How does a small helical protein grip a surface that mixes greasy side chains, charged groups and exposed backbone? Nonpolar patches favor burial, while polar groups stripped of water need new hydrogen-bond partners. This is the problem posed by a cupin domain-containing protein from Hymenobacter.

Target sequence: MFLHLIPTTMNNETWLTVGEGVQRQVLTYGPDLMLVKVRFATGGVGVRHQHVHAQITYVESGVFRCTVGEEAVVLRAGETFYAAPLVWHGVECLEAGVLLDSFSPMREDFV

Starting 80-residue minibinder: MEETFLEALRRILARAEGASEEEGRELKAEIQEAHLAYGIRVEHAEAVQEEIRRLRELAEENGDDRVLEEIAKQVSSFFI

Structure prediction before any mutation:
Amino acid sequence: MFLHLIPTTMNNETWLTVGEGVQRQVLTYGPDLMLVKVRFATGGVGVRHQHVHAQITYVESGVFRCTVGEEAVVLRAGETFYAAPLVWHGVECLEAGVLLDSFSPMREDFV
Amino acid sequence: MEETFLEALRRILARAEGASEEEGRELKAEIQEAHLAYGIRVEHAEAVQEEIRRLRELAEENGDDRVLEEIAKQVSSFFI
Repeated sequence: MFLHLIPTTMNNETWLTVGEGVQRQVLTYGPDLMLVKVRFATGGVGVRHQHVHAQITYVESGVFRCTVGEEAVVLRAGETFYAAPLVWHGVECLEAGVLLDSFSPMREDFV
Repeated sequence: MEETFLEALRRILARAEGASEEEGRELKAEIQEAHLAYGIRVEHAEAVQEEIRRLRELAEENGDDRVLEEIAKQVSSFFI
């Protein structure tokens, strides 16, 4: 048993639609860190945006065209990108898949 | 021809300043319906985020107005 599972938050199995072909599920969080799963149908888009939260995105499955600042890259399973606070970023799903997004601090607007 | 989420959002937000708690709930329901109906177009993403920023500024100017803060939080949550 890992003590990092503090009793204030448990896994949330609710999928919320956040765009066409795009659903989000908040997995685990505390004030300083949040982990989120986002699943995409092919063609689904995480529209380009910015926020104060630092973000690491890990590709669990699928293929994604990712923009971070002025750089664009295609990422596959096992690959990552980092978005520093206030850096514009977005994703386009090229082959249906799943992203794991971590945020620090937590995205309070997700809860 | 078709209304976009951005157009709907701006129309709904025109009624937000000074809204009561009940009116705020109704506005949030309208915004939720608009998001489900239209989504946010890629070319409008920046403009929607500017509306969020403007809402937060307005909330602060209005004594940390809770209705405006909640609407800003709602719209912000549509971005991943």

All structures and binding outcomes here are predictions, with no measurements behind them. Each design makes substitutions in the parent, the best binder so far.

What do F78N and F79L do to the binder's tail? F78 grazes target V18, while F79 rests against target H49 and hydrogen-bonds to R107 through its backbone. Predicted affinity falls sharply, and the parent stays. No reliable bound arrangement emerges, suggesting that one or both rings help seat the tail.

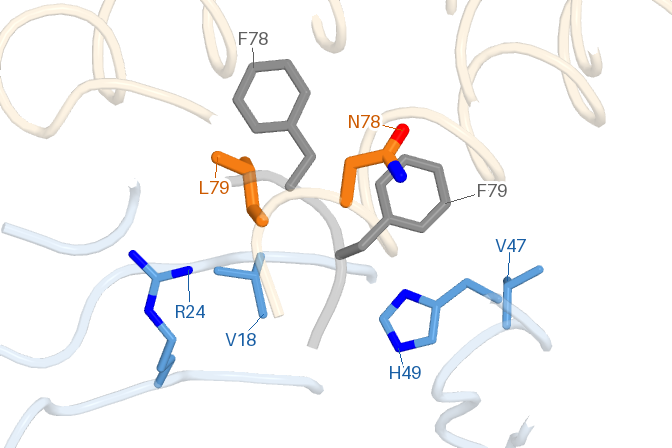
F78N and F79L near target V18, R24, V47 and H49, with old side chains gray, new ones orange and target residues blue. Each close-up shows one of several predicted models, with close polar atoms joined by dashes; some don't hold up in repeat predictions, and the text doesn't count them.

How does helix 2 respond to Q32R and H35F? Q32 has no steady partner, and H35 lies against target V18. Predicted affinity rises, making this design the parent. R32 hydrogen-bonds to the backbone of target T17, and F35 keeps the V18 contact. Binder L36 gains target T17, while binder Q49 leaves target W88. Arginine's reach and a greasier ring beside valine may both help, but their effects cannot be separated.

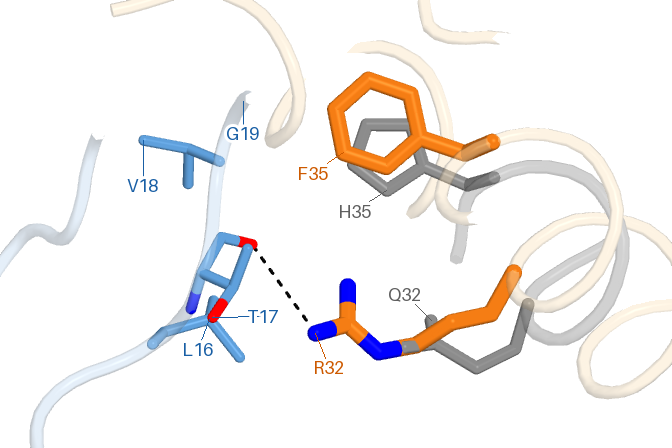
Q32R and H35F beside target L16, T17, V18 and G19.

What follows from V42N, early in helix 3? V42 only brushes target V47. Computed affinity rises, and the substitution is carried forward. N42 hydrogen-bonds to the backbone of target R48. A small polar residue probably suits this spot, near a helix start and exposed target backbone, better than branched, nonpolar valine.

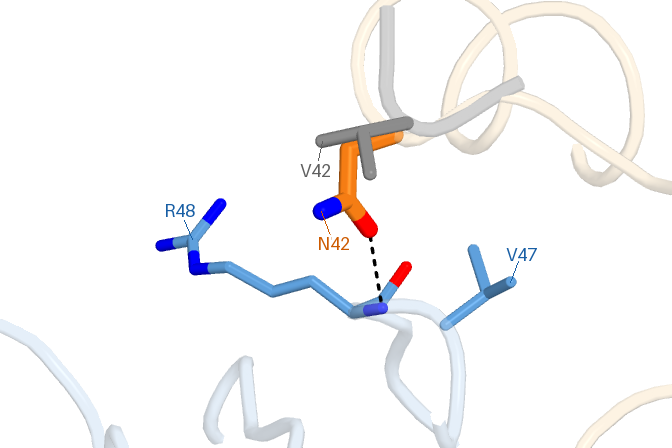
V42N with target V47 and R48.

What if E46A and Q49N shorten two side chains on helix 3? E46 leans on target W88, while Q49 touches target H49 and Q50 and hydrogen-bonds to the Q50 backbone. The result is a large fall in predicted affinity. Both replacements merely skim the target, and binder K73 loses its bond to the backbone of target V111. Reach seems to matter at one or both positions.

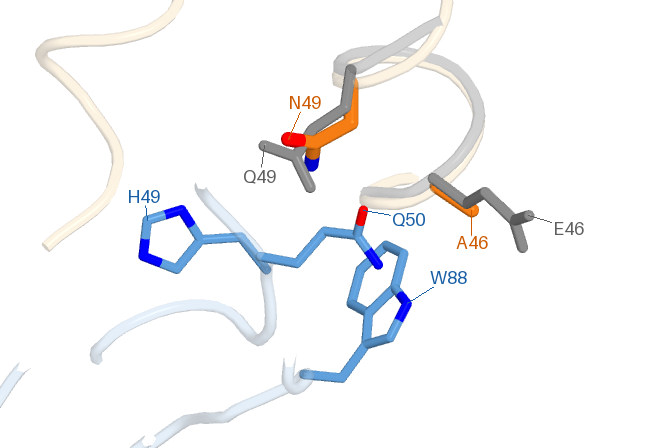
E46A and Q49N facing target H49, Q50 and W88.

How do I40G and S77A fare? Loop residue I40 covers target V47. S77 contacts target D109 and F110, and its backbone bonds to R24 and D109. Modelled affinity falls steeply. G40 hardly meets the target, and A77 loses the D109 bond but keeps its other contacts, while binder I80 gains target V38. Uncovering V47, loosening the loop or losing the bond could each contribute.

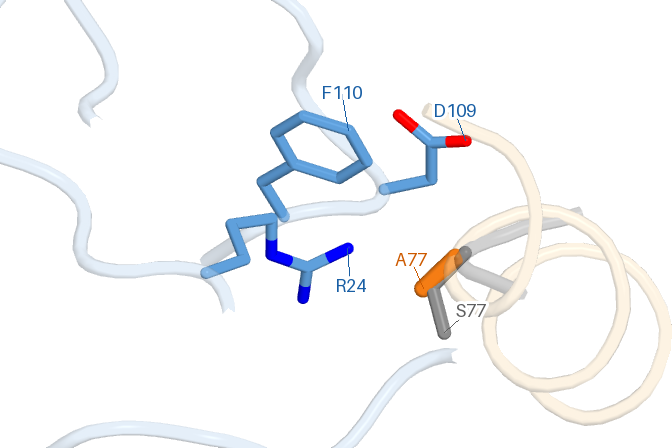
S77A among target R24, D109 and F110.

What comes of F78G and F79Q? In the parent, F78 skims target V18, and F79 meets target H49 and bonds through its backbone to R107. Predicted affinity falls far, and the binder has no dependable placement. Two different replacements of this pair now point to a need for aromatic bulk, without showing which ring matters more.

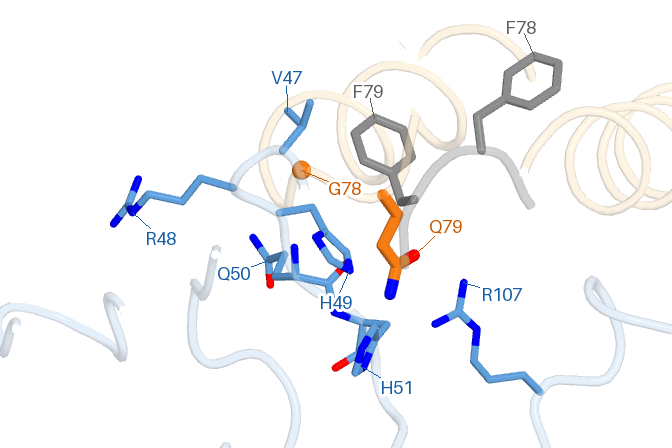
F78G and F79Q laid onto the parent's pose, near target V47, R48, H49, Q50, H51 and R107.

What does N42S change? N42 hydrogen-bonds to the backbone of target R48. Predicted affinity holds about level, so the parent keeps asparagine. S42 lacks that bond and only grazes target V47. The earlier gain may therefore owe more to replacing valine with a small polar residue than to the bond itself.

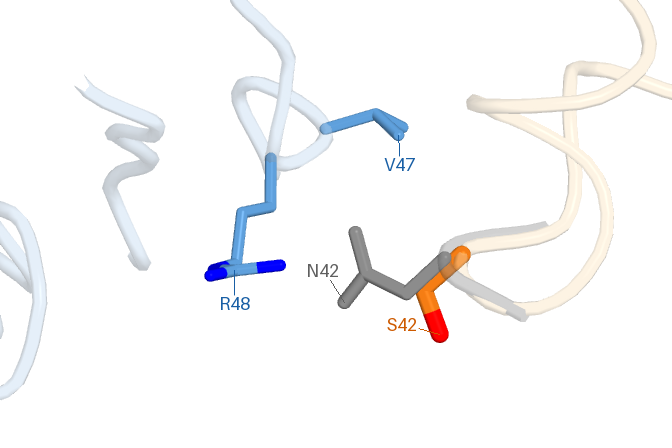
N42S next to target V47 and R48.

Where do F35T and A45F lead? F35 sits against target V18, and A45 lightly touches target V47 and R48. They bring a steep fall in computed affinity, with no trustworthy bound pose. Phenylalanine may crowd the target loop, or threonine may weaken helix 2 and its packing.

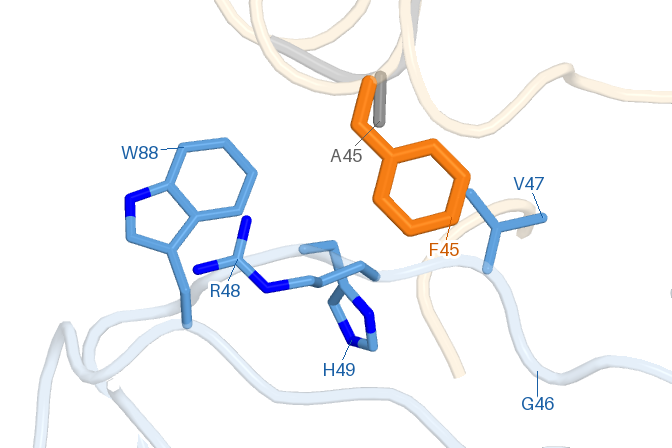
A45F overlaid on the parent's pose, with target G46, V47, R48, H49 and W88.

What happens with A45S and I80P? A45 brushes target V47 and R48, while the terminal I80 contacts target V18, F40 and G46. Predicted affinity rises, and both substitutions join the parent. S45 hydrogen-bonds to the backbone of target R48. P80 keeps the G46 contact, and its backbone bonds to target H49 and R107. Binder L36 and F78 take over target V18 from F35, while binder Q49 and K73 lose target H49 and V111, respectively. A compact hydroxyl, a stiffer terminus or both may explain the gain.

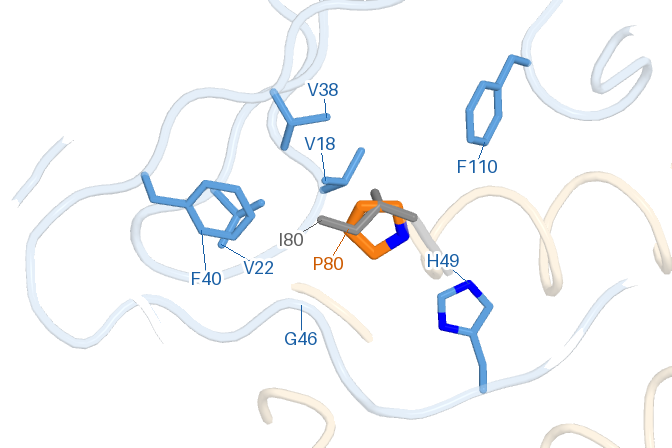
I80P amid target V18, V22, V38, F40, G46, H49 and F110.

How does the binder take Q49M with R66P? Q49 bonds to the backbone of target Q50, and R66 has no lasting target contact. Predicted affinity falls. M49 trades the bond for packing against target H49, Q50 and W88, while P66 stays off the interface. Among other shifts, binder S76 loses its backbone bond to target R107, and target V18 passes from binder L36 and F78 back to F35. Proline may disturb helix 4, though this design does not isolate it.

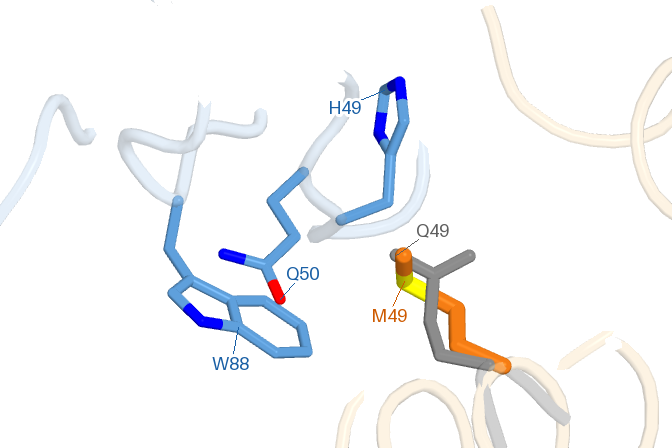
Q49M beside target H49, Q50 and W88.

And if Q49M comes with Q74H? Q49 holds the backbone of target Q50, whereas Q74 has no steady partner. Modelled affinity is essentially unchanged, and the parent stands. M49 lies against target H49 and W88, H74 stays uninvolved, and binder L36 gains target G19. Methionine's packing may roughly repay the lost hydrogen bond.

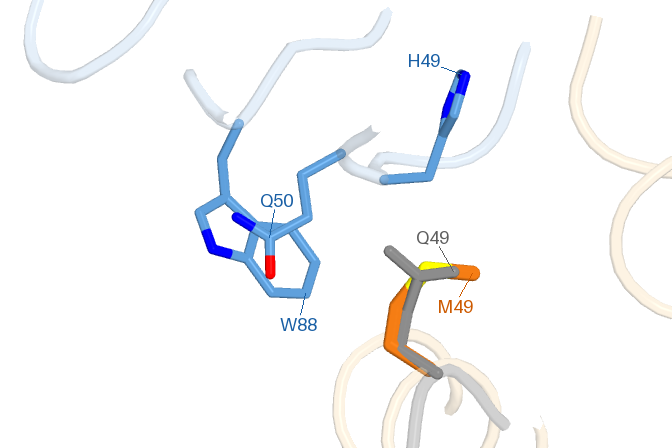
Q49M with target H49, Q50 and W88.

What is the effect of L36V and E60R? L36 spans target T17 and V18, and E60 makes no stable target contact. Expected affinity falls. V36 retains only T17, and R60 finds no partner. Binder R32 gains target L16, and binder Q49 and P80 settle against target H49. Valine is plausibly too short to cover V18, although the charge reversal could also cost something.

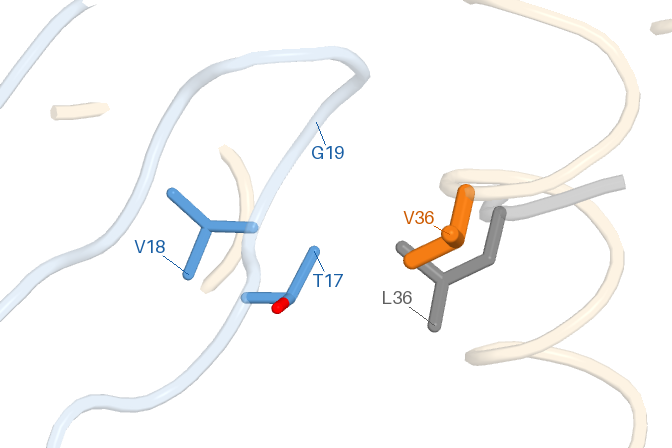
L36V near target T17, V18 and G19.

What about I40P with Q49M? I40 rests on target V47, and Q49 bonds to the backbone of target Q50. Predicted affinity falls heavily. P40 scarcely reaches V47, while M49 meets target H49 and W88. Binder F35 replaces L36 and F78 on target V18, and binder P80 leaves target G46. Both designs that replace I40 fare much worse, suggesting that its bulk or the loop shape it supports matters, though neither changes it alone.

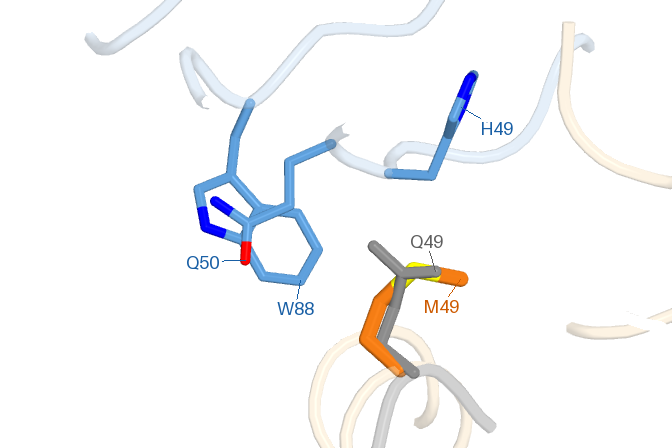
Q49M facing target H49, Q50 and W88.

How do L36V and Q49M combine? L36 covers target T17 and V18, and Q49 bonds to the target's Q50 backbone. There is a fall in computed affinity. V36 again loses V18, while M49 contacts target H49, Q50 and W88. Because methionine is tolerated alongside Q74H, the shortened side chain at position 36 is the likelier cause.

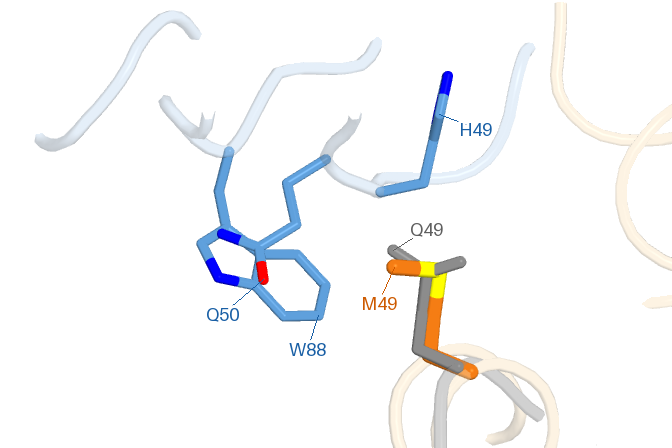
Q49M near target H49, Q50 and W88.

What does Y38G do alongside Q49M? Y38, in helix 2, has no steady target contact, and Q49 has its bond to target Q50. Predicted affinity stays about the same, and neither substitution is kept. G38 remains off the interface, and M49 touches target H49, Q50 and W88. The surrounding contacts shift just as they do with R66P, so those shifts alone do not explain that design's fall.

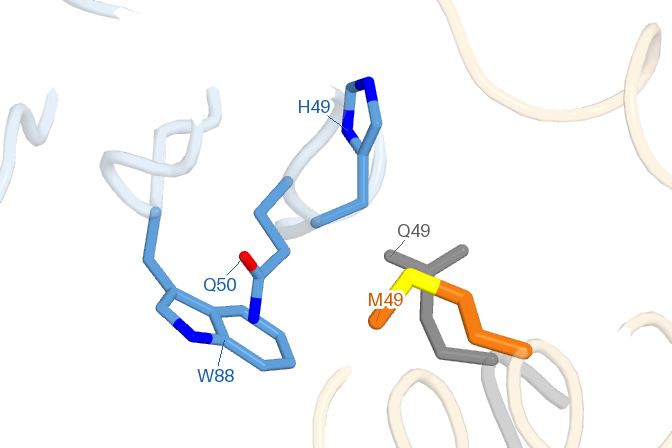
Q49M among target H49, Q50 and W88.

What results from Q49M with E69W? Q49 bonds to the backbone of target Q50, while E69, in helix 4, lacks a regular partner. Modelled affinity hardly moves, leaving the parent in place. M49 meets target H49 and W88, and binder S45 also reaches W88. W69 makes no lasting contact, so its large ring probably adds little to the interface.

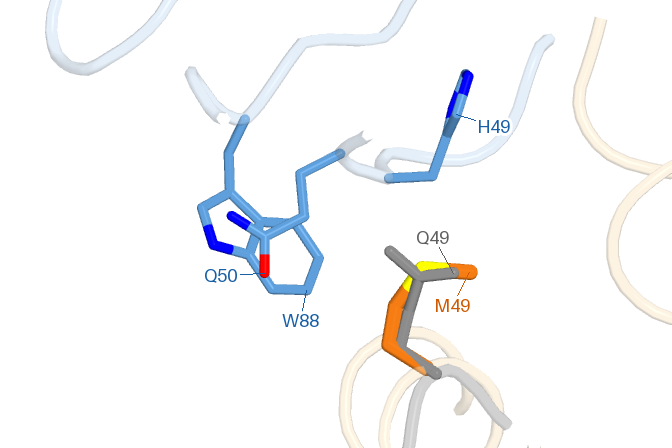
Q49M alongside target H49, Q50 and W88.

The best design overall carries Q32R, H35F, V42N, A45S and I80P. Its predicted affinity is far above that of the start, and its interface is modelled with confidence.

Final sequence: MEETFLEALRRILARAEGASEEEGRELKAEIREAFLAYGIRNEHSEAVQEEIRRLRELAEENGDDRVLEEIAKQVSSFFP

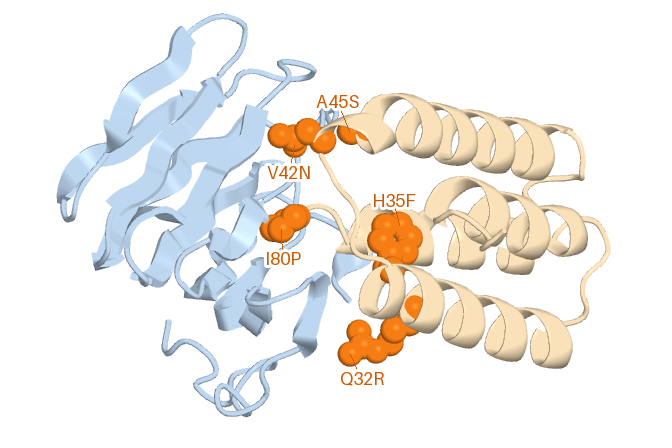
The final complex, with the target pale blue, the binder pale orange and side chains that differ from the start as orange spheres.

What, then, does this target want from a binder? The predictions favor nonpolar cover for its valines, with binder L36 and F78 on target V18, binder I40 on target V47, and binder F79 against target V47 and H49. They also favor polar partners for its backbone: a long arginine at binder position 32 for target T17, and small polar residues at 42 and 45 beside target R48. Binder positions 46 and 49 appear to need reach toward target W88 and Q50, with glutamine and methionine faring similarly at 49. At the tail, binder S76, S77, F79 and P80 form a largely backbone-based hydrogen-bond network with target R24, H49, R107 and D109.

On the evidence of paired substitutions, the predictions argue against removing both tail rings, shortening L36, replacing I40 with glycine or proline, trimming E46 and Q49 together, crowding position 45, or putting proline inside helix 4.